# Designing a nanobody against a PadR family regulator

The target is a PadR family DNA-binding transcriptional regulator from Eubacteriales, possibly a single domain of it: MSSINLIILGYLQNKEKSAYEMVKEFDSWNLSNWLKISDPSIYKNIIKLCDNGYLNSRTVKEGEMPEKTLYSMNEKGNTYFNELMEESSKHIGKVYFEFNAFFNNIEHLPEEKRKEYLKNFKNKIEERRAFVASRYNHEKQHNEITGSGFILLELYNEFYSVLQKWSEKVFDHYN

The starting nanobody (VHH) is: QVQLQESGGGLVQPGGSLRLSCAASGTTLSINALGWYRQAPGKERELVASIYPKGILDYAESVEGRFTISRDNVKNTLYLQMNSLKPEDTAMYYCRDFDSQSWGQGTQVTVSS

Predicted starting complex, target first:
Amino acid sequence: MSSINLIILGYLQNKEKSAYEMVKEFDSWNLSNWLKISDPSIYKNIIKLCDNGYLNSRTVKEGEMPEKTLYSMNEKGNTYFNELMEESSKHIGKVYFEFNAFFNNIEHLPEEKRKEYLKNFKNKIEERRAFVASRYNHEKQHNEITGSGFILLELYNEFYSVLQKWSEKVFDHYN
Amino acid sequence: QVQLQESGGGLVQPGGSLRLSCAASGTTLSINALGWYRQAPGKERELVASIYPKGILDYAESVEGRFTISRDNVKNTLYLQMNSLKPEDTAMYYCRDFDSQSWGQGTQVTVSS
Repeated sequence: MSSINLIILGYLQNKEKSAYEMVKEFDSWNLSNWLKISDPSIYKNIIKLCDNGYLNSRTVKEGEMPEKTLYSMNEKGNTYFNELMEESSKHIGKVYFEFNAFFNNIEHLPEEKRKEYLKNFKNKIEERRAFVASRYNHEKQHNEITGSGFILLELYNEFYSVLQKWSEKVFDHYN
Repeated sequence: QVQLQESGGGLVQPGGSLRLSCAASGTTLSINALGWYRQAPGKERELVASIYPKGILDYAESVEGRFTISRDNVKNTLYLQMNSLKPEDTAMYYCRDFDSQSWGQGTQVTVSS
């Protein structure tokens, strides 16, 4: 099920925006750090949602700016949003790590290289853990993001903490 | 009004090349998301190449490595360079401005086997 459609339909709740404005806003959220999305995928999904009747559109020209199309939610789109929310609540998806291939082959390395590369890996995990923990602690004290944004930040804080602990165990196992 | 006019289609032998052009008026292509679609007889239109703000490019798997989308901001023109053409590339080719939802009228590309 498309996470991109949920983001678009959720954003257009009580709003009317151009595709360009939506892409800029999603870039400002650093949304690609949280979901597998890209500018092409956002544009394609907005256009497809409109072509399939889930969004209304109207063309405007404001001053000297080029013509642009503004999109808004319609009743069919809202029904679809609710269906996607229900479906997403039932399916968490698969989790893949690119580093799985590294570990599948770790025993092909000479001992000295294995130690060096596991240390690199452990250090990179700790860097990410520290960054996320810093963001989590800041938002815990300042409460400057949405409730759902904080819930997701809390998830990643827990996740990288567990990953860091695991990376220590892996390092100890091979050393 | 946004108007798009394609040109550059024609008959070509397999392995040959064509360069399609899409001239625009009533909009500024330099800041728009744009795409080339094609429609073979009896098929739905499919997006084959697209260009987005900041110069991000995207291609359908069937044409990647053979087709190149580009734009000329001075001439306000979108291009599709098509190399290593195959009979299955035979279609009517359309340009589309995603920001205004405008379509061109199309240009025919025929690759004879």

The site includes target helices carrying Y20, V23, K24, D27, D39, P40, Y43, K44 and I47, and a loop and strand running from K61 to Y71. At the start, the binder's CDR2 faces the helices, while CDR3 lies along the strand. Numbering is sequential along each chain and follows no antibody scheme.

All structures and outcomes here are computed, with no binding measured. Each design is made from, and compared with, the best one so far, called the working design.

## The CDR loops on the helices and strand

The design with I56L/D99N scores below the starting nanobody and is dropped. Originally, binder I56 rests against target D39 and P40, and binder D99 hydrogen bonds through its backbone to target T69. Both mutations look mild, one moving a branch point and the other removing a charge. The mutant cannot be placed reliably on the target, though, so its contacts cannot tell us which matters.

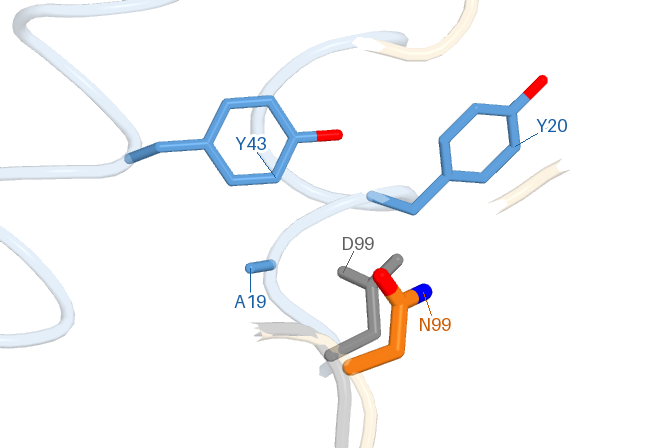
D99N beside target A19, Y20 and Y43, with the old side chain in gray, the new one in orange and target residues in blue. Throughout, dashed lines are the polar contacts of just the one model drawn; the text follows the consensus of the predictions, so the two can differ.

T27S/P53E is predicted to strengthen binding and becomes the working design. Binder residue 27 only grazes target P66, before and after. At binder position 53, proline's contact with target Y43 gives way to a glutamate that hydrogen bonds to Y20 and forms a salt bridge with K24. Binder Q1 and N32 also pick up target E67 and Y20, respectively, while binder K54 loses its salt bridge to target D27. The polar contacts of E53 are the likeliest source of the gain, although that mutation is not tested alone.

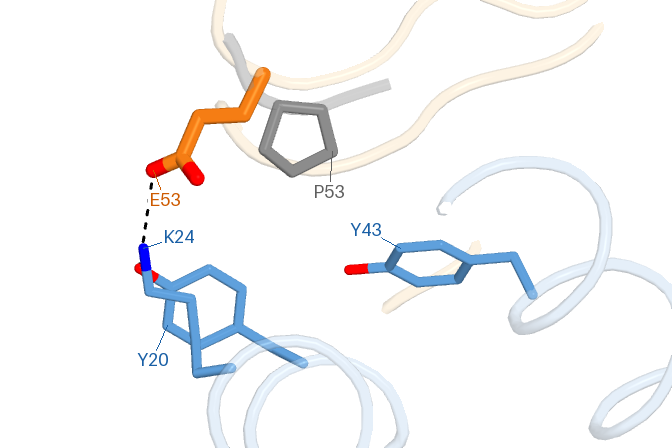
P53E with target Y20, K24 and Y43.

With D99E/Q101L, the modelled interface improves, and both mutations are kept. Binder E99 retains the backbone hydrogen bonds to target T69. Being one methylene longer than aspartate, it also lies against target Y20 and Y43, hydrogen bonding to Y43 and to the backbone of Y20. Binder L101 gives up glutamine's hydrogen bond to target Y71, but stays on T69 and reaches I47, a natural partner for leucine. Either mutation could contribute.

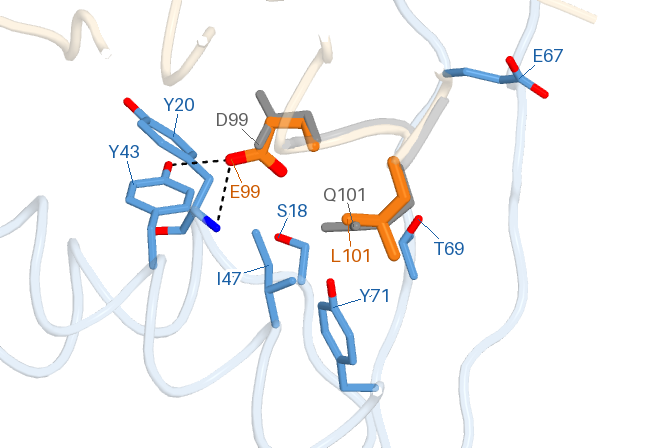
D99E/Q101L among target Y20, Y43, I47, T69 and Y71.

E99Q/S100P scores far below the working design and is discarded. No dependable complex emerges, so any explanation rests on the old contacts. Glutamine removes the charge of binder E99 and replaces an acceptor oxygen with a donor group, which may upset the bonds to target Y20 and Y43. Binder S100 touches target E67 and makes a backbone hydrogen bond to T69, an arrangement that a rigid proline with no backbone NH could disturb.

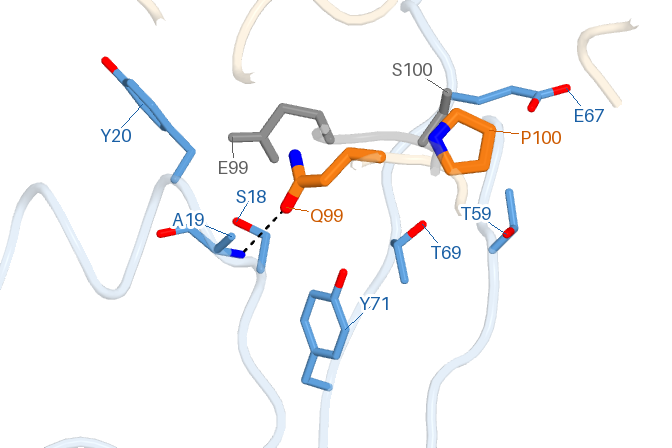
E99Q/S100P near target Y20, E67, T69 and Y71.

S27T/K54R leaves predicted binding about the same, so the working design stays. Binder residue 27 still only skims the target loop around P66. Binder K54 sits close to the similarly charged target K24, whereas R54 forms salt bridges with target D27 and D39. That looks like a good trade, and the contacts do not explain why it brings no gain.

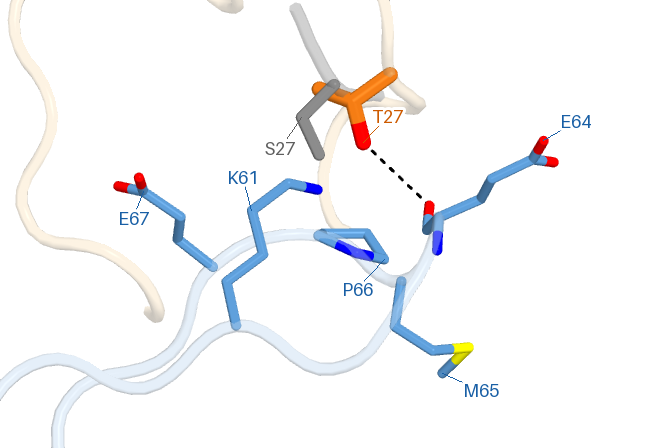
S27T beside target K61, E64, M65, P66 and E67.

E53R, on its own, is predicted to boost binding and is carried forward. The binder gives up glutamate's hydrogen bond to target Y20 and salt bridge to K24. In return, arginine lies along Y20 and V23 and pairs with D27 and D39. The close approach of binder K54 to target K24 also disappears, as does the contact of binder I56 with target D39. This patch offers partners for either charge, which may be why glutamate and arginine both find a place, with arginine apparently fitting better.

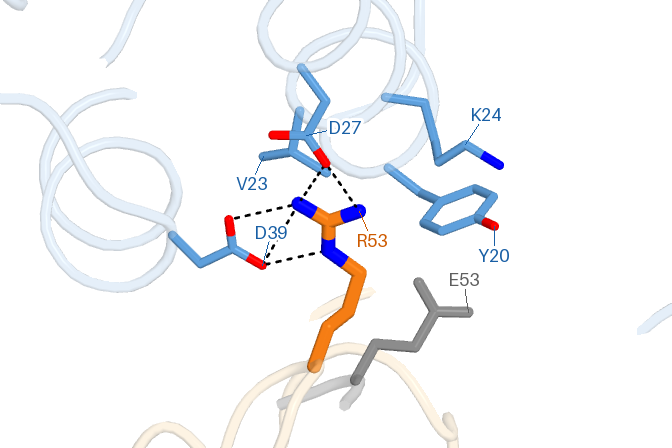
E53R with target Y20, V23, K24, D27 and D39.

## Around target P40, Y43 and I47

The R96F/F98L design is predicted to bind far more weakly and is set aside. In the working design, binder F98 covers target Y43 and I47, while binder R96 only brushes I47. The mutant has no trustworthy placement. Shrinking residue 98 could cost contact, or an aromatic ring at 96 could reshape the base of CDR3, and this pair cannot separate the two.

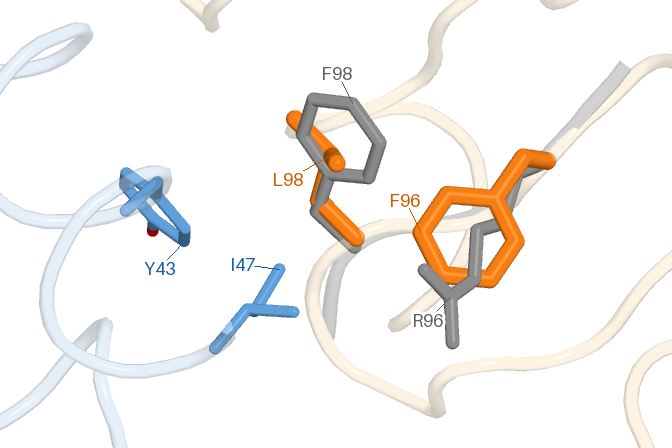
R96F/F98L laid onto the earlier design's pose, with target Y43 and I47.

I56W/E99W is predicted to diminish binding sharply and is not kept. Before the change, binder I56 sits on target P40, and binder E99 is hydrogen bonded to target Y20, Y43 and T69. Afterwards the binding mode is uncertain. Tryptophan cannot accept hydrogen bonds as a carboxylate does, and its bulk may be hard to accommodate at either position.

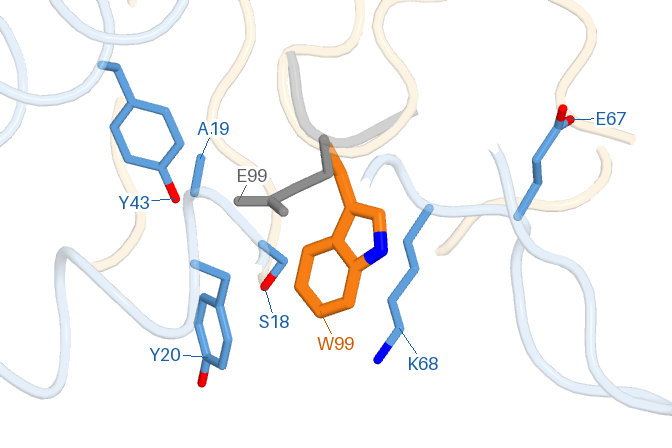
E99W near target Y20, Y43, E67 and K68.

Y52E/R53K scores far below the working design, which stays in place. Binder Y52 spreads over target D39, P40 and Y43, and glutamate would remove that ring while bringing a negative charge near D39. Lysine keeps the charge of binder R53 but lacks the broad guanidinium group that pairs with target D27 and D39. Both explanations are inferences, since the new complex is too uncertain to read.

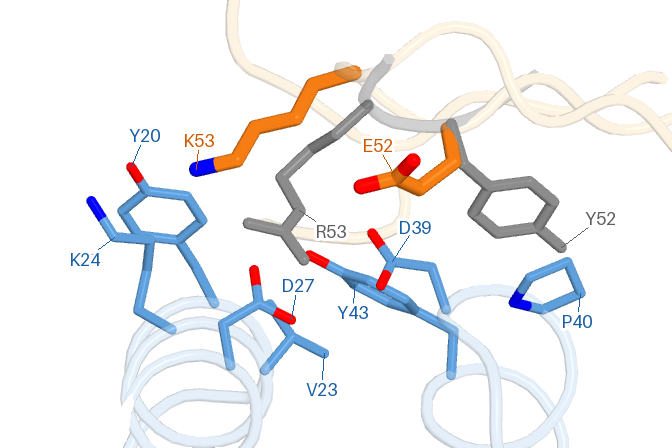
Y52E/R53K laid onto the earlier design's pose, with target Y20, D27, D39, P40 and Y43.

The single mutation D58K is predicted to weaken binding greatly, so aspartate stays. Binder D58 touches target P40 and forms a salt bridge with K44. The lysine variant finds no convincing position on the target, most plausibly because reversing the charge turns attraction to K44 into repulsion.

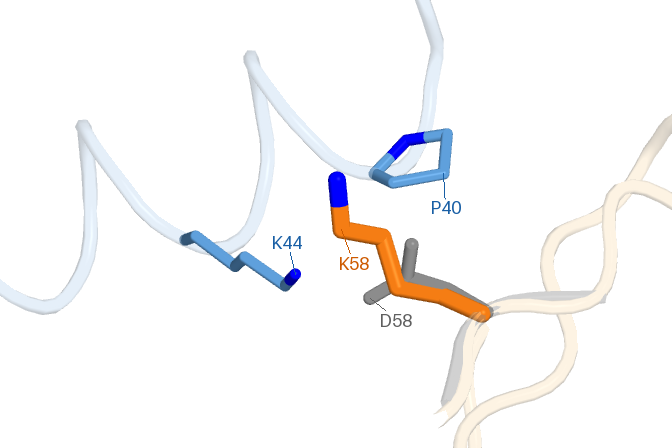
D58K laid onto the earlier design's pose, with target P40 and K44.

## CDR1 and the neighbouring loops

The design carrying T28E/F98L is predicted to bind more tightly and becomes the working design. Binder residue 28 hardly reaches target P66 in either form. Binder L98 keeps the contact with target I47 but leaves Y43, and binder E99 gains a contact with target K68. A smaller residue at 98 may let CDR3 settle better, though T28E could also contribute. Since leucine is tolerated here, R96F becomes the likelier culprit in R96F/F98L.

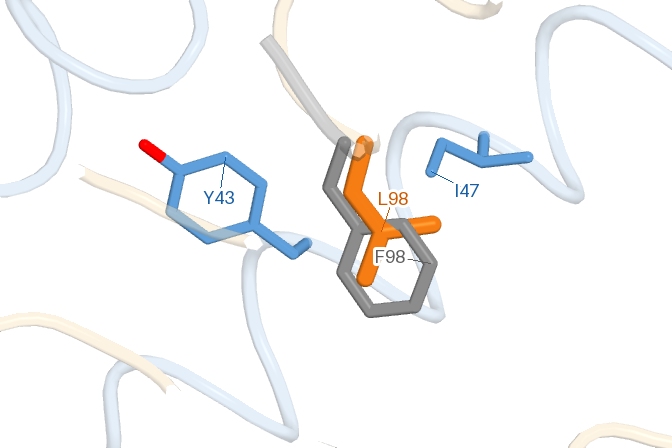
F98L with target Y43 and I47.

N32F/E99W scores far below this working design and is dropped. Binder N32 and E99 both contact target Y20 beforehand, so the mutations put large rings around the same tyrosine while removing the carboxylate. No reliable complex is predicted. This result and the one for I56W/E99W cast suspicion on tryptophan at 99, although it never appears alone.

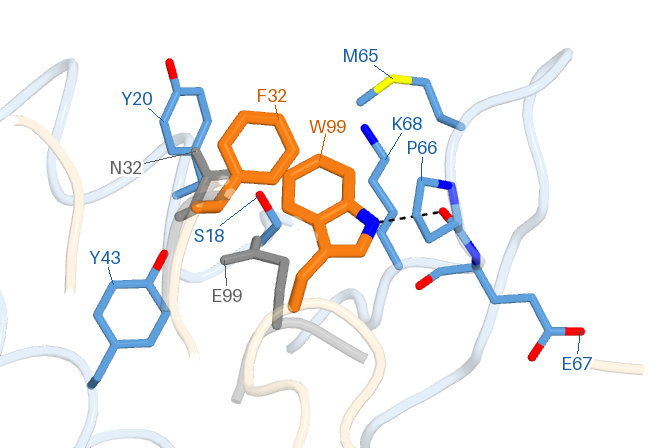
N32F/E99W among target Y20, Y43, P66, E67 and K68.

Under N32V/Y52L, the modelled interface deteriorates badly, and neither mutation is kept. The new contacts cannot be assigned with confidence. Valine changes the shape and polarity of the binder residue next to target Y20, while leucine replaces the flat ring lying on target D39, P40 and Y43. Being hydrophobic may not be enough at 52, but N32V could also be responsible.

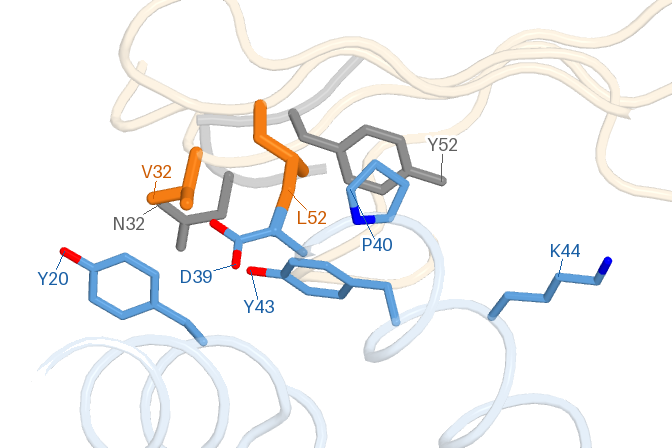
N32V/Y52L with target Y20, D39, P40, Y43 and K44.

R96N/L101A is predicted to bind much more weakly and is rejected. Binder L101 spans target I47, T69 and Y71, a surface that alanine is probably too short to cover. Binder R96 has little direct contact, yet both designs that replace it fare very poorly, so it might support the loop's shape. With the mutant's placement unresolved, neither idea can be confirmed.

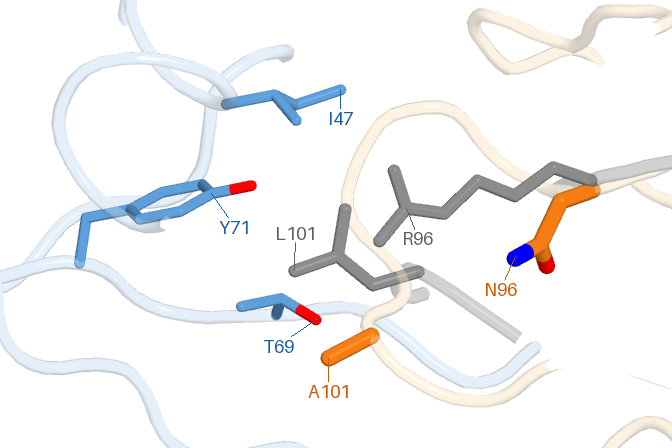
R96N/L101A laid onto the earlier design's pose, with target I47, T69 and Y71.

## The target loop and strand around E67

S27E/L98F is predicted to diminish binding, so the working design is unchanged. Where binder S27 only skims the target loop, E27 makes a salt bridge with K61 but also approaches the negatively charged E67. Binder F98 regains target Y43, while the contact between binder E99 and target K68 is lost. Repulsion at 27 may offset the new bridge, and the result also fits a preference for leucine at 98.

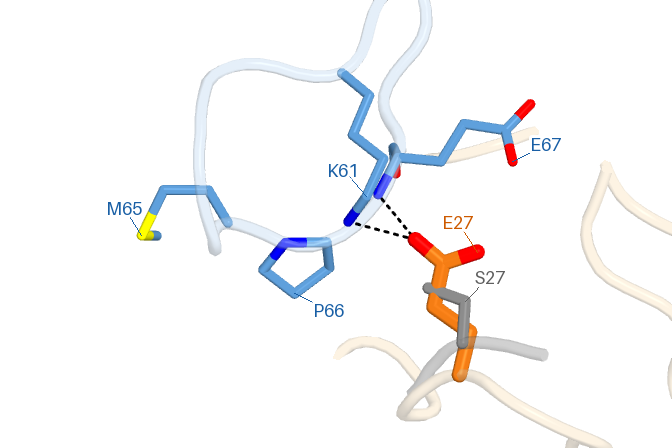
S27E beside target K61, M65, P66 and E67.

A33M/S100N scores far below the working design and is not adopted. Binder N100 keeps serine's contact with target E67 and its backbone hydrogen bond to T69. Binder M33 reaches target Y20 as well as Y43, which alanine already touches. However, binder N32 comes off Y20, binder E99 no longer rests against Y43, and binder V2 loses its backbone hydrogen bond to E67. The larger methionine may be displacing its neighbours, though S100N cannot be ruled out.

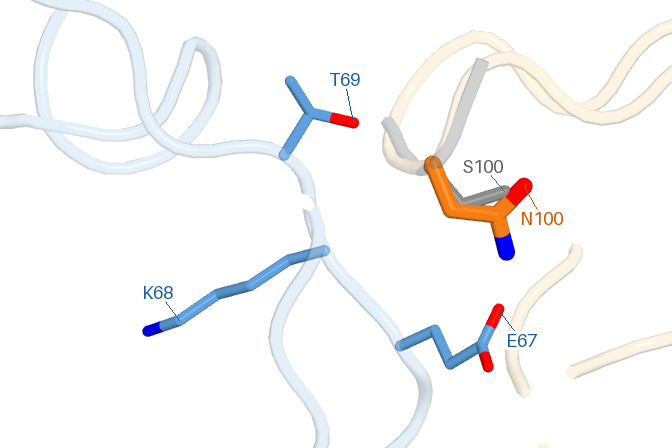
S100N with target E67, K68 and T69.

## The whole interface

The best design overall is the one produced by T28E/F98L, and it scores far above the starting nanobody. Relative to the start, it carries T27S/T28E/P53R/F98L/D99E/Q101L.

Its sequence is: QVQLQESGGGLVQPGGSLRLSCAASGSELSINALGWYRQAPGKERELVASIYRKGILDYAESVEGRFTISRDNVKNTLYLQMNSLKPEDTAMYYCRDLESLSWGQGTQVTVSS

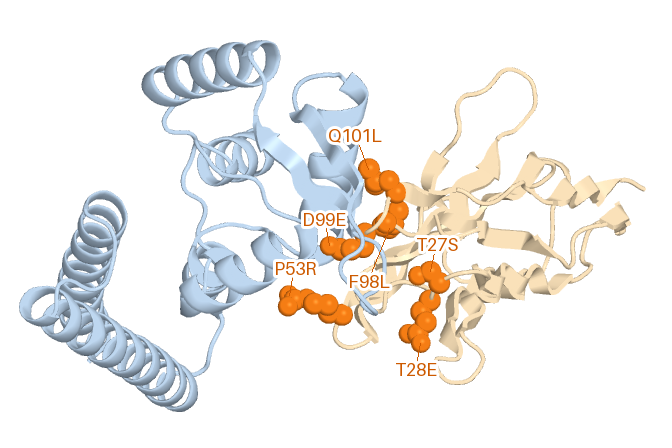
The final complex, with the target in pale blue, the binder in pale orange and side chains that differ from the start as orange spheres.

In the binder's CDR2, the predictions favor arginine at 53, lying along target Y20 and V23 to reach D27 and D39, and aspartate at 58 opposite target K44. These preferences have the cleanest support, since they come from single mutations. Paired mutations suggest also keeping the aromatic Y52 and the branched I56 over target P40.

In CDR3, they favor glutamate at 99, long enough to hydrogen bond to target Y20 and Y43 while its backbone pairs with T69. Binder leucines at 98 and 101 cover target I47, and binder S100 lies against the strand. The binder's Q1 and V2 hold target E67, and its compact N32 and A33 fit beside the target tyrosines. Binder positions 27 and 28 remain peripheral.

The predictions argue against lysine at binder position 58. Less directly, they disfavor bulky residues at 32, 33, 56 or 99, loss of the ring at 52 or the carboxylate at 99, proline at 100, alanine at 101, and replacement of R96. They favor side chains that fit around the existing contacts, as an added salt bridge or a larger residue does not by itself ensure tighter predicted binding.